# Shaping a nanobody against a carrier domain

The nanobody covers a mostly helical surface of a carrier domain-containing protein from Pseudomonadota, where alanine and isoleucine side chains lie among acidic and other polar ones. All structures and binding changes described here are computed predictions rather than experimental observations.

Target sequence: MEPKQLVDALIAIIGQIQTDSELECPPLTGATKPVGAVPEFDSKVWPVATTILATEINVPIPDDVNIFIDETTKAPRSIEEIAVFVCELQKKQGEKQAAA

Starting nanobody: QLQLVETGGGLVKPGGSLRLSCVVSGFNSGIYSMAWVRQAPGKELEWVSSISMLGFQTTYEDSVKGRFTISTDNAKNTLYLQMSSLKPEDTAVYYCARRNGLLSPEYYWGQGTQVTVSS

Co-folded model of the target and the binder:
């Protein structure tokens, strides 16, 4: 899956979460950092968003992986950065399956 | 209130085609996982096909694979079932179903549309 498709998927998922929660949703772009820019987008919401994304793209995302925050720097990722990060996870999953 | 309205049913000869539509409207009419389910006279409900929230994943009951295609048009809040190579065994009331939330196990149902496949 290309990063652009993942950006579009993330925008749709985050927007629908805000609608379900009756929360405001600012205009979302690839530059948006969901943690910080999206109202109440905190650690209770991250697993919901991650689960929906993983299901849609058929790529498992481990429970200990945080796509929204870089755990080394503690910096929030933009939607584009999340898309790239998930593409890298997808490549690693394909490499593991080929090695089996 | 959330409403799901199915249309497109009717009488068709074996080998024919129909396209069912399900329009989602009302409060919280956003995009979620959706499905088609059918019930033939005197039989149990039978799952036919499902589509994920964004449409990247579609699944089909074995007897309809290659003949039926599920799709969505999110701009119109509409779910479709394109049916081809119809058989008498496909005769049923077809229901549209949508999850009652992003991860809810519960579904909201339409009132159904009758499909009759007969000579």

Numbering runs sequentially along each chain, without an antibody scheme. At the start, binder Y32 in the CDR1 loop hydrogen bonds to target Q16 and D20. CDR2 makes several hydrogen bonds to target E56 and rests its M53 and L54 on target A9, A12 and I13. In CDR3, L102 lies against target Q16, I17, D20 and I52.

Each mutant carries substitutions in the binder and is compared with the parent sequence, the best design up to that point.

## 1. What happens with S to R at position 52 and L to K at position 102?

Predicted affinity decreases sharply. In the parent sequence, binder S52 hydrogen bonds to target E56 and binder L102 touches two target isoleucines. The mutant cannot be placed reliably. Crowding by arginine or a lysine charge on nonpolar surface could be responsible, despite the acidic residues nearby.

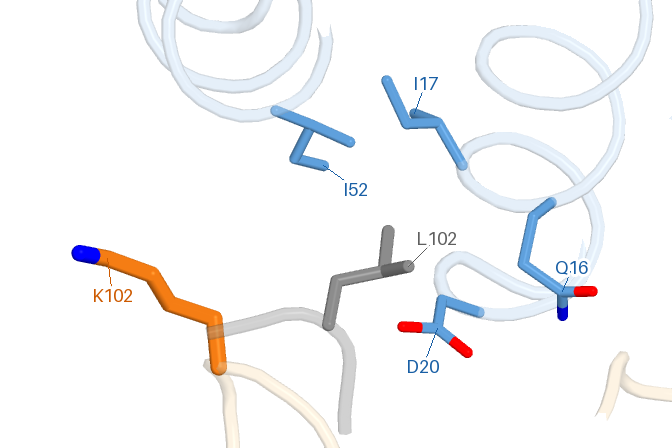
L to K at position 102, overlaid on the parent's pose, with the old side chain gray, the new one orange and target Q16, I17, D20 and I52 blue. Here and below, any dashes link polar atoms that lie close in one sampled model; the text follows the consensus of the predictions, so the two can differ.

## 2. What about I to L at position 31 with S to K at position 52?

Predicted affinity is lower, and the binding geometry is uncertain. Binder I31 bonds to target Q16 through its backbone, which leucine could also do. The long lysine replacing serine beside target E56 is the likelier cause, though neither substitution is tested alone.

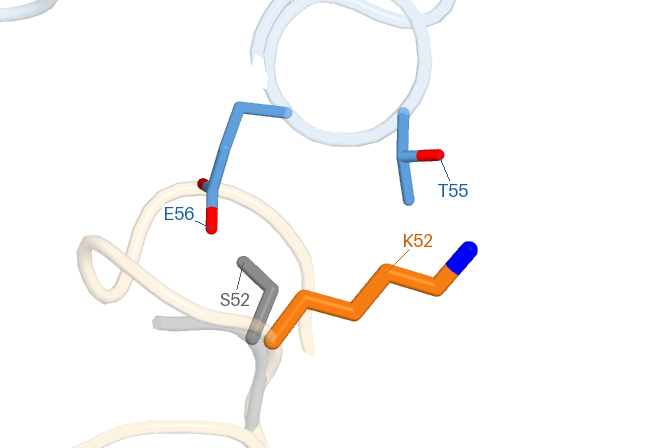
S to K at position 52, overlaid on the parent's pose beside target T55 and E56.

## 3. How does S to N at position 52 fare alone?

It lowers predicted affinity, leaving no dependable picture of the complex. Asparagine can donate hydrogen bonds, so polarity alone seems insufficient. The bond to target E56 may need the short reach of a hydroxyl side chain.

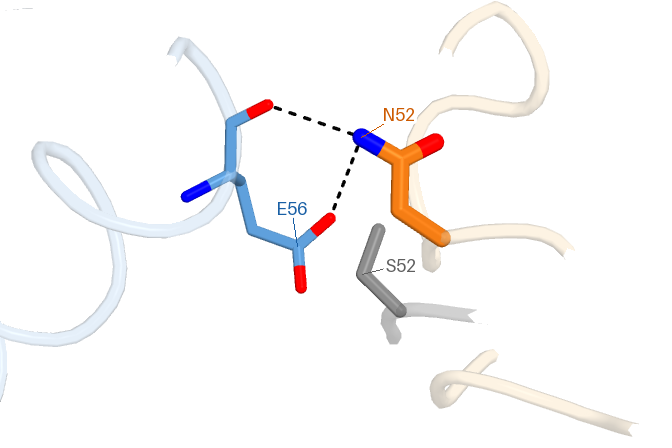
S to N at position 52, beside target E56.

## 4. What do N to T at position 28 and Y to L at position 32 do?

Predicted affinity stays about the same. Binder position 28 only grazes the target with either residue. Binder L32 still touches target Q16 but lacks tyrosine's hydrogen bonds to Q16 and D20. A new contact between binder L103 and target V48 may compensate. Neither substitution is kept.

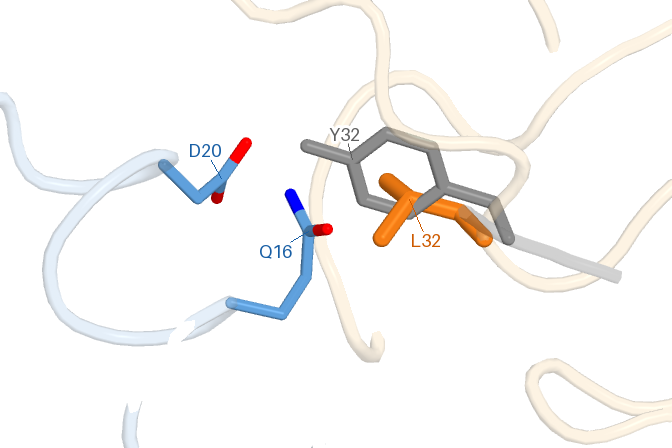
Y to L at position 32, with target Q16 and D20.

## 5. What follows from Y to H at position 32 and G to K at position 55?

Predicted affinity decreases, and the mutant's contacts are unresolved. Histidine may not reach target Q16 and D20 as tyrosine does, but the previous mutant tolerates losing those bonds. That casts suspicion on replacing binder G55, which skims target E56 and may allow a turn in CDR2 that lysine disfavors.

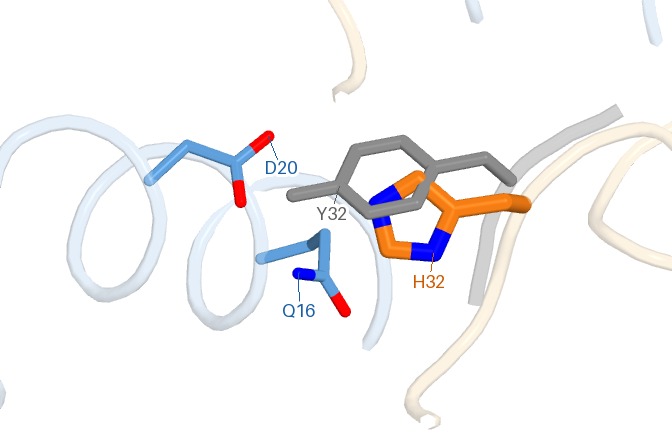
Y to H at position 32, near target Q16 and D20.

## 6. How do I to N at position 31 and Q to Y at position 57 compare with the parent sequence?

There is little change in predicted affinity, and the parent sequence stays. Binder N31 loses the backbone bond to target Q16. Binder Y57 trades a hydrogen bond to the target E56 backbone for packing against target T55, E56 and N58. Binder L54 and L103 also gain contacts, so added packing may balance the lost bonds.

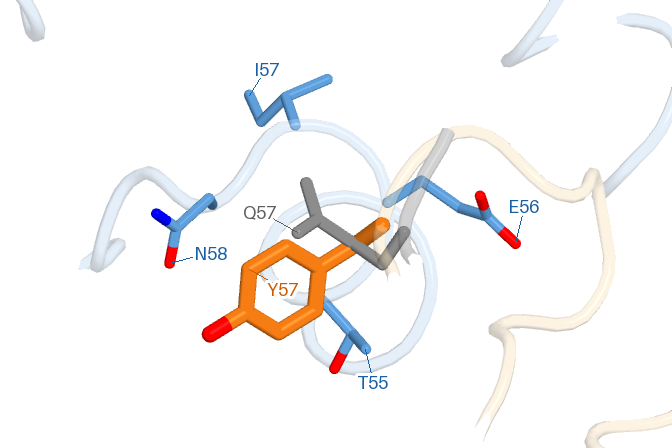
Q to Y at position 57, alongside target T55 through N58.

## 7. What is the effect of L to D at position 54?

Predicted affinity is far lower. Binder L54 sits against target A9, I13 and E56, whereas the mutant has no convincing placement. Aspartate probably sacrifices hydrophobic contact while bringing a negative charge close to the target's glutamate.

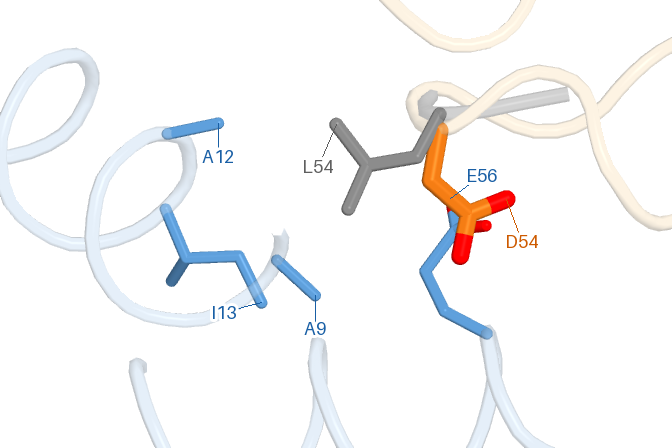
L to D at position 54, overlaid on the parent's pose near target A9, A12, I13 and E56.

## 8. What does Q to T at position 57 do?

Predicted affinity increases, and this mutant becomes the parent sequence. Binder T57 retains the hydrogen bond to the target E56 backbone, adds another between the two backbones and touches target N58. Binder G55 gains a bond to target E56 too. The shorter side chain may let CDR2 settle closer, outweighing the loss of binder L102's backbone bond to target D20.

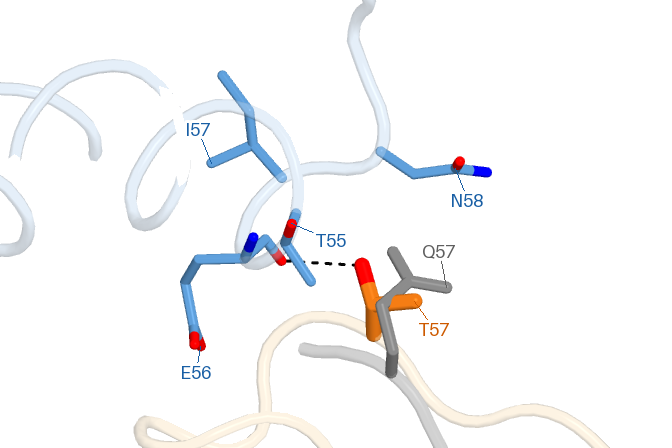
Q to T at position 57, with target T55 through N58.

## 9. How does L to F at position 54 fare?

The mutant has lower predicted affinity. Binder L54 now lies against target A9, A12 and E56, but no reliable arrangement emerges for phenylalanine. Its rigid ring may be too bulky, suggesting that shape matters here as well as hydrophobicity.

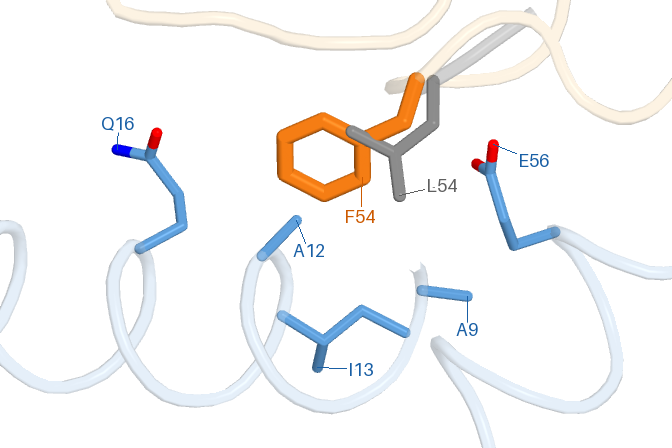
L to F at position 54, among target A9, A12, I13, Q16 and E56.

## 10. What comes of M to V at position 53 and L to P at position 102?

A large decrease in predicted affinity follows, with no trustworthy bound structure. Valine may fall short of target I13 and Q16, which binder M53 touches. Proline restricts the CDR3 backbone and lacks leucine's reach toward target I17 and I52. Either could account for the loss.

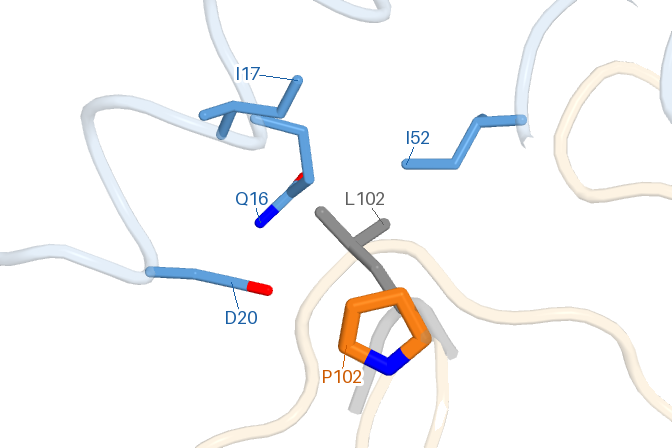
L to P at position 102, overlaid on the parent's pose by target Q16, I17, D20 and I52.

## 11. What happens with T to N at position 57?

Predicted affinity is essentially unchanged, so T57 stays. Binder N57 hydrogen bonds to the backbone of target T55 instead of E56, and binder G55 loses its bond to target E56. One small polar side chain appears able to stand in for another.

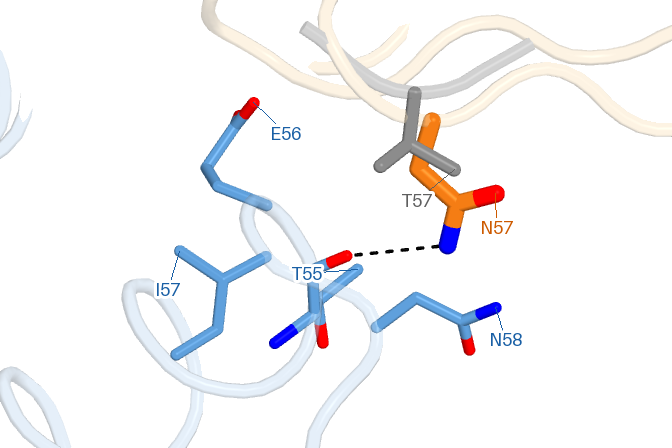
T to N at position 57, beside target T55 through N58.

## 12. What about I to P at position 31 with F to L at position 56?

Predicted affinity is higher, and both substitutions carry forward. Binder P31, like the isoleucine before it, only brushes target Q16. Binder L56 keeps the packing and backbone bond to target E56 but loses phenylalanine's contact with target M1. These contacts do not explain the gain, although proline might steady CDR1.

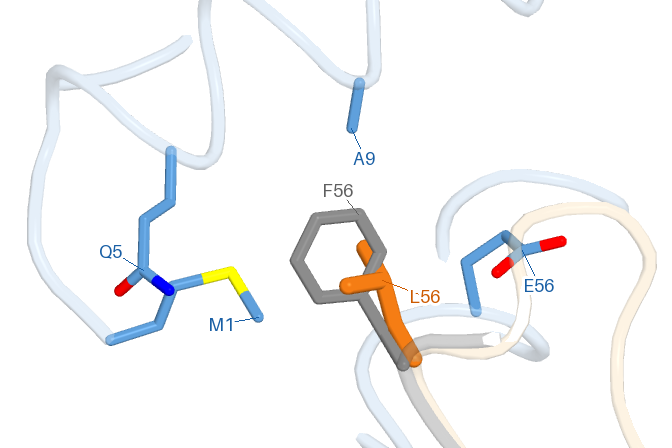
F to L at position 56, with target M1, Q5, A9 and E56.

## 13. What do S to P at position 33 and S to T at position 52 do?

Together they increase predicted affinity and enter the parent sequence. Binder position 33 has no lasting target contact before or after. Binder T52 preserves the hydrogen bond to target E56 and adds packing against target T55, while binder G55 regains its bond to target E56. Threonine's extra methyl group, proline's rigidity or both may contribute.

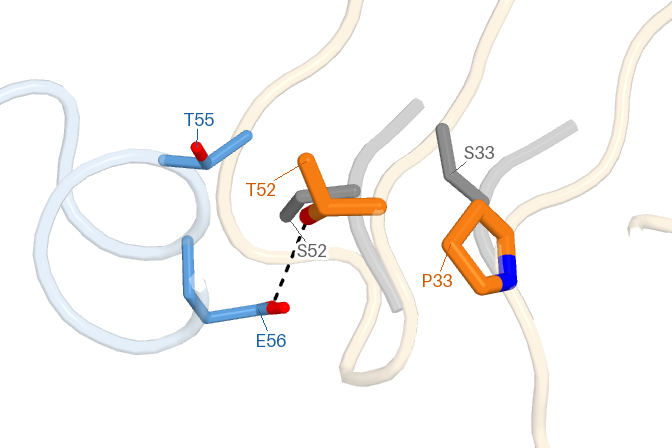
S to T at position 52 and S to P at position 33, with target T55 and E56.

## 14. What is the effect of L to N at position 56?

Predicted affinity decreases greatly. Binder L56 lies against target E56 and bonds to it through the backbone, while the mutant's placement is uncertain. Since phenylalanine and leucine are both accommodated, this position seems to need a hydrophobic side chain.

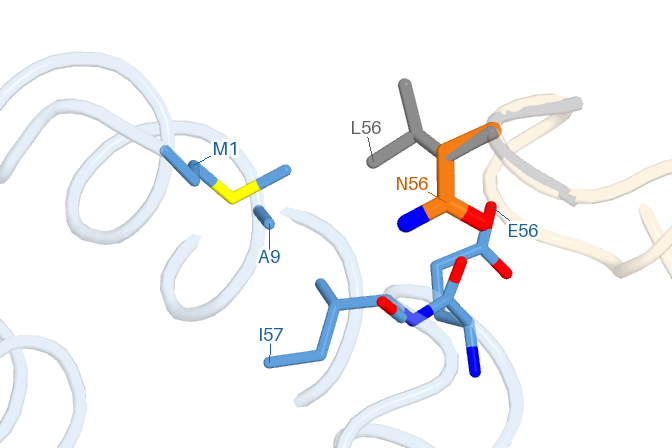
L to N at position 56, overlaid on the parent's pose near target M1, A9, E56 and I57.

## 15. How does T to I at position 57 fare?

Predicted affinity is much lower. Binder I57 touches target E56 and N58 but loses threonine's hydrogen bond, and binder G55 and L56 lose their backbone bonds to target E56. Tyrosine gave up the bond at this position without net cost in an earlier parent sequence, so the wider disturbance of CDR2 may be what matters.

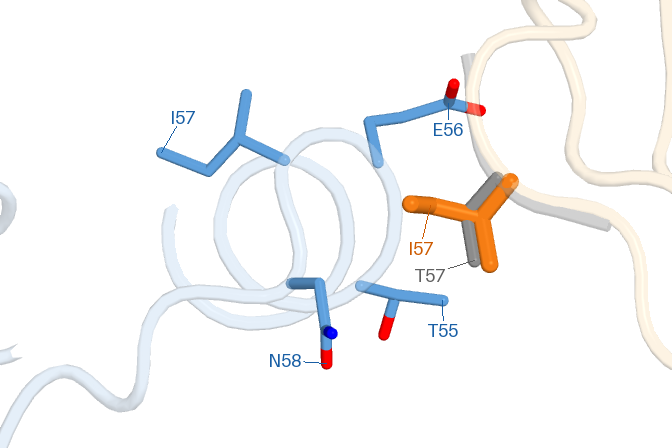
T to I at position 57, alongside target T55 through N58.

## 16. What follows from Y to W at position 32 and L to Y at position 102?

The pair decreases predicted affinity steeply. Binder W32 touches target Q16, D20 and I52 without tyrosine's hydrogen bonds. Binder Y102 contacts target V48 and I52, giving up Q16, I17 and D20. The larger rings seem to rearrange this region, at a cost that new bonds from binder N28 to target Q16 and D20 do not repay.

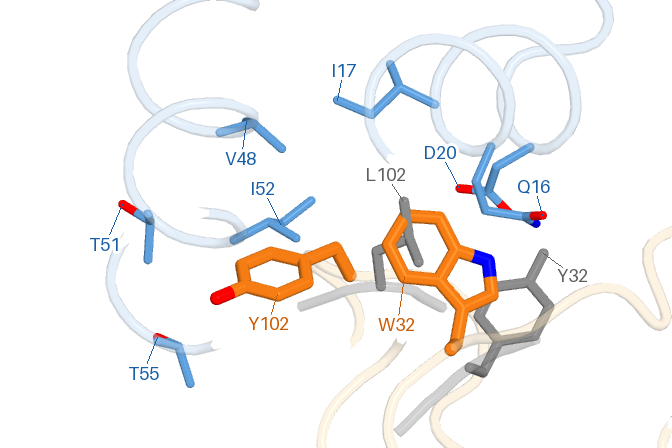
L to Y at position 102 and Y to W at position 32, near target Q16, I17, D20, V48 and I52.

## 17. What does T to K at position 57 do?

It gives far lower predicted affinity and no well-defined complex. Binder T57 bonds to the backbone of target E56, rather than to its charged group. A long, flexible lysine probably cannot reproduce that close geometry, whatever its attraction to glutamate.

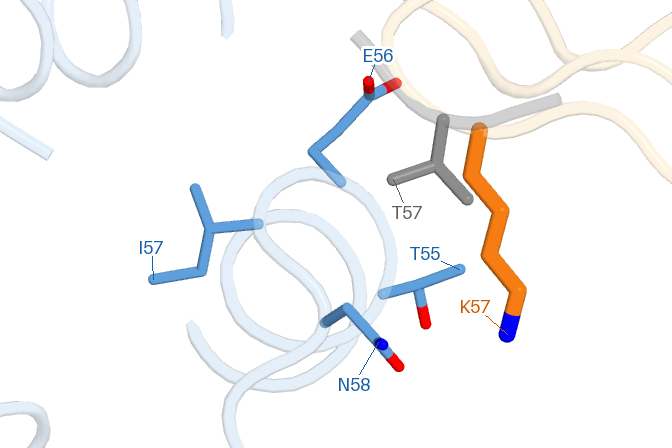
T to K at position 57, with target T55 through N58.

## 18. What comes of M to F at position 53 and L to I at position 103?

Predicted affinity holds roughly level, and neither substitution is kept. Binder F53 retains methionine's contacts and adds target A12. In CDR3, I103 loses target V48, and L102 loses target I17 and D20. Gains in one loop may offset losses in the other.

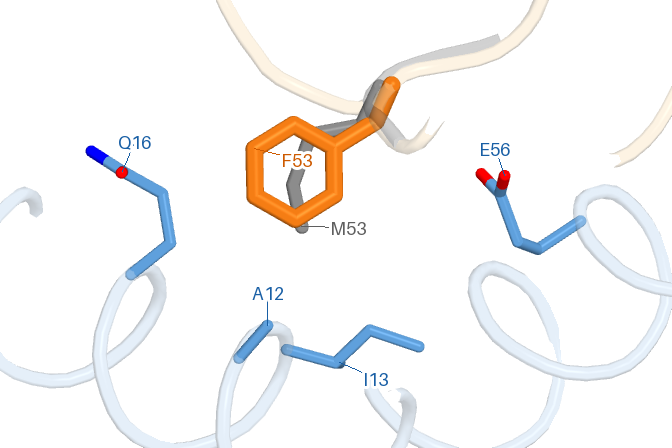
M to F at position 53, among target A12, I13, Q16 and E56.

## 19. What happens with R to P at position 99?

Predicted affinity increases, and the substitution is kept. Neither residue makes steady contact with the target, so the effect is probably indirect, perhaps through the shape of CDR3. Binder P31 and L102 gain backbone hydrogen bonds to target Q16 and D20, respectively, and binder M53 reaches target I52.

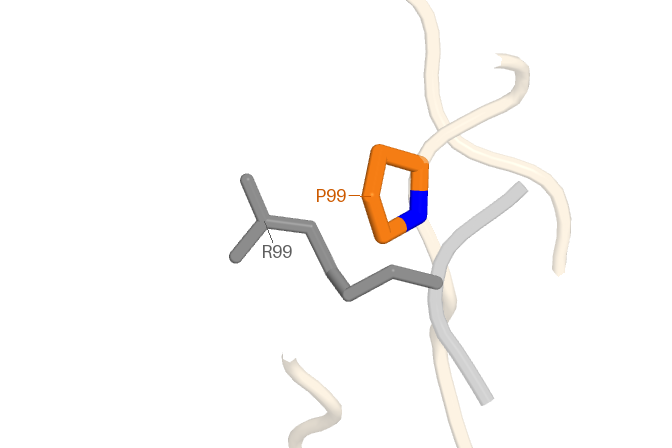
R to P at position 99, with no target residue close enough to show.

## Which design ranks highest?

Mutant 19 ranks highest, with a confidently modelled interface and far higher predicted affinity than the start. It carries I to P at position 31, S to P at position 33, S to T at position 52, F to L at position 56, Q to T at position 57 and R to P at position 99.

Final nanobody: QLQLVETGGGLVKPGGSLRLSCVVSGFNSGPYPMAWVRQAPGKELEWVSSITMLGLTTTYEDSVKGRFTISTDNAKNTLYLQMSSLKPEDTAVYYCARPNGLLSPEYYWGQGTQVTVSS

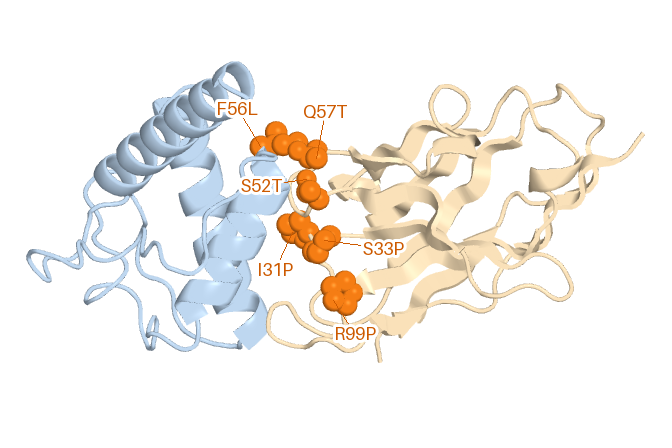
The final complex, with the target pale blue, the binder pale orange and side chains that differ from the start as orange spheres.

## What does this target want from a binder?

The predictions favor a CDR2 that surrounds target E56 with hydrogen bonds, many from the backbone. They prefer a small hydroxyl side chain at binder position 52 and a small polar one, threonine or asparagine, at 57. Between these, they favor methionine or possibly phenylalanine at 53, leucine at 54, glycine left at 55 and a hydrophobic residue at 56.

Around target Q16, I17, D20 and I52, the favored design uses binder P31, Y32 and L102. Every mutant replacing L102 has much lower predicted affinity, though each also carries a second substitution. Proline is favored at binder position 99, away from the target, and appears in beneficial pairs at 31 and 33.

The predictions argue against long, positively charged side chains at binder positions 52, 57 and 102, even with acidic target residues close by. They also disfavor asparagine at 52 or 56, aspartate or phenylalanine at 54, and isoleucine at 57.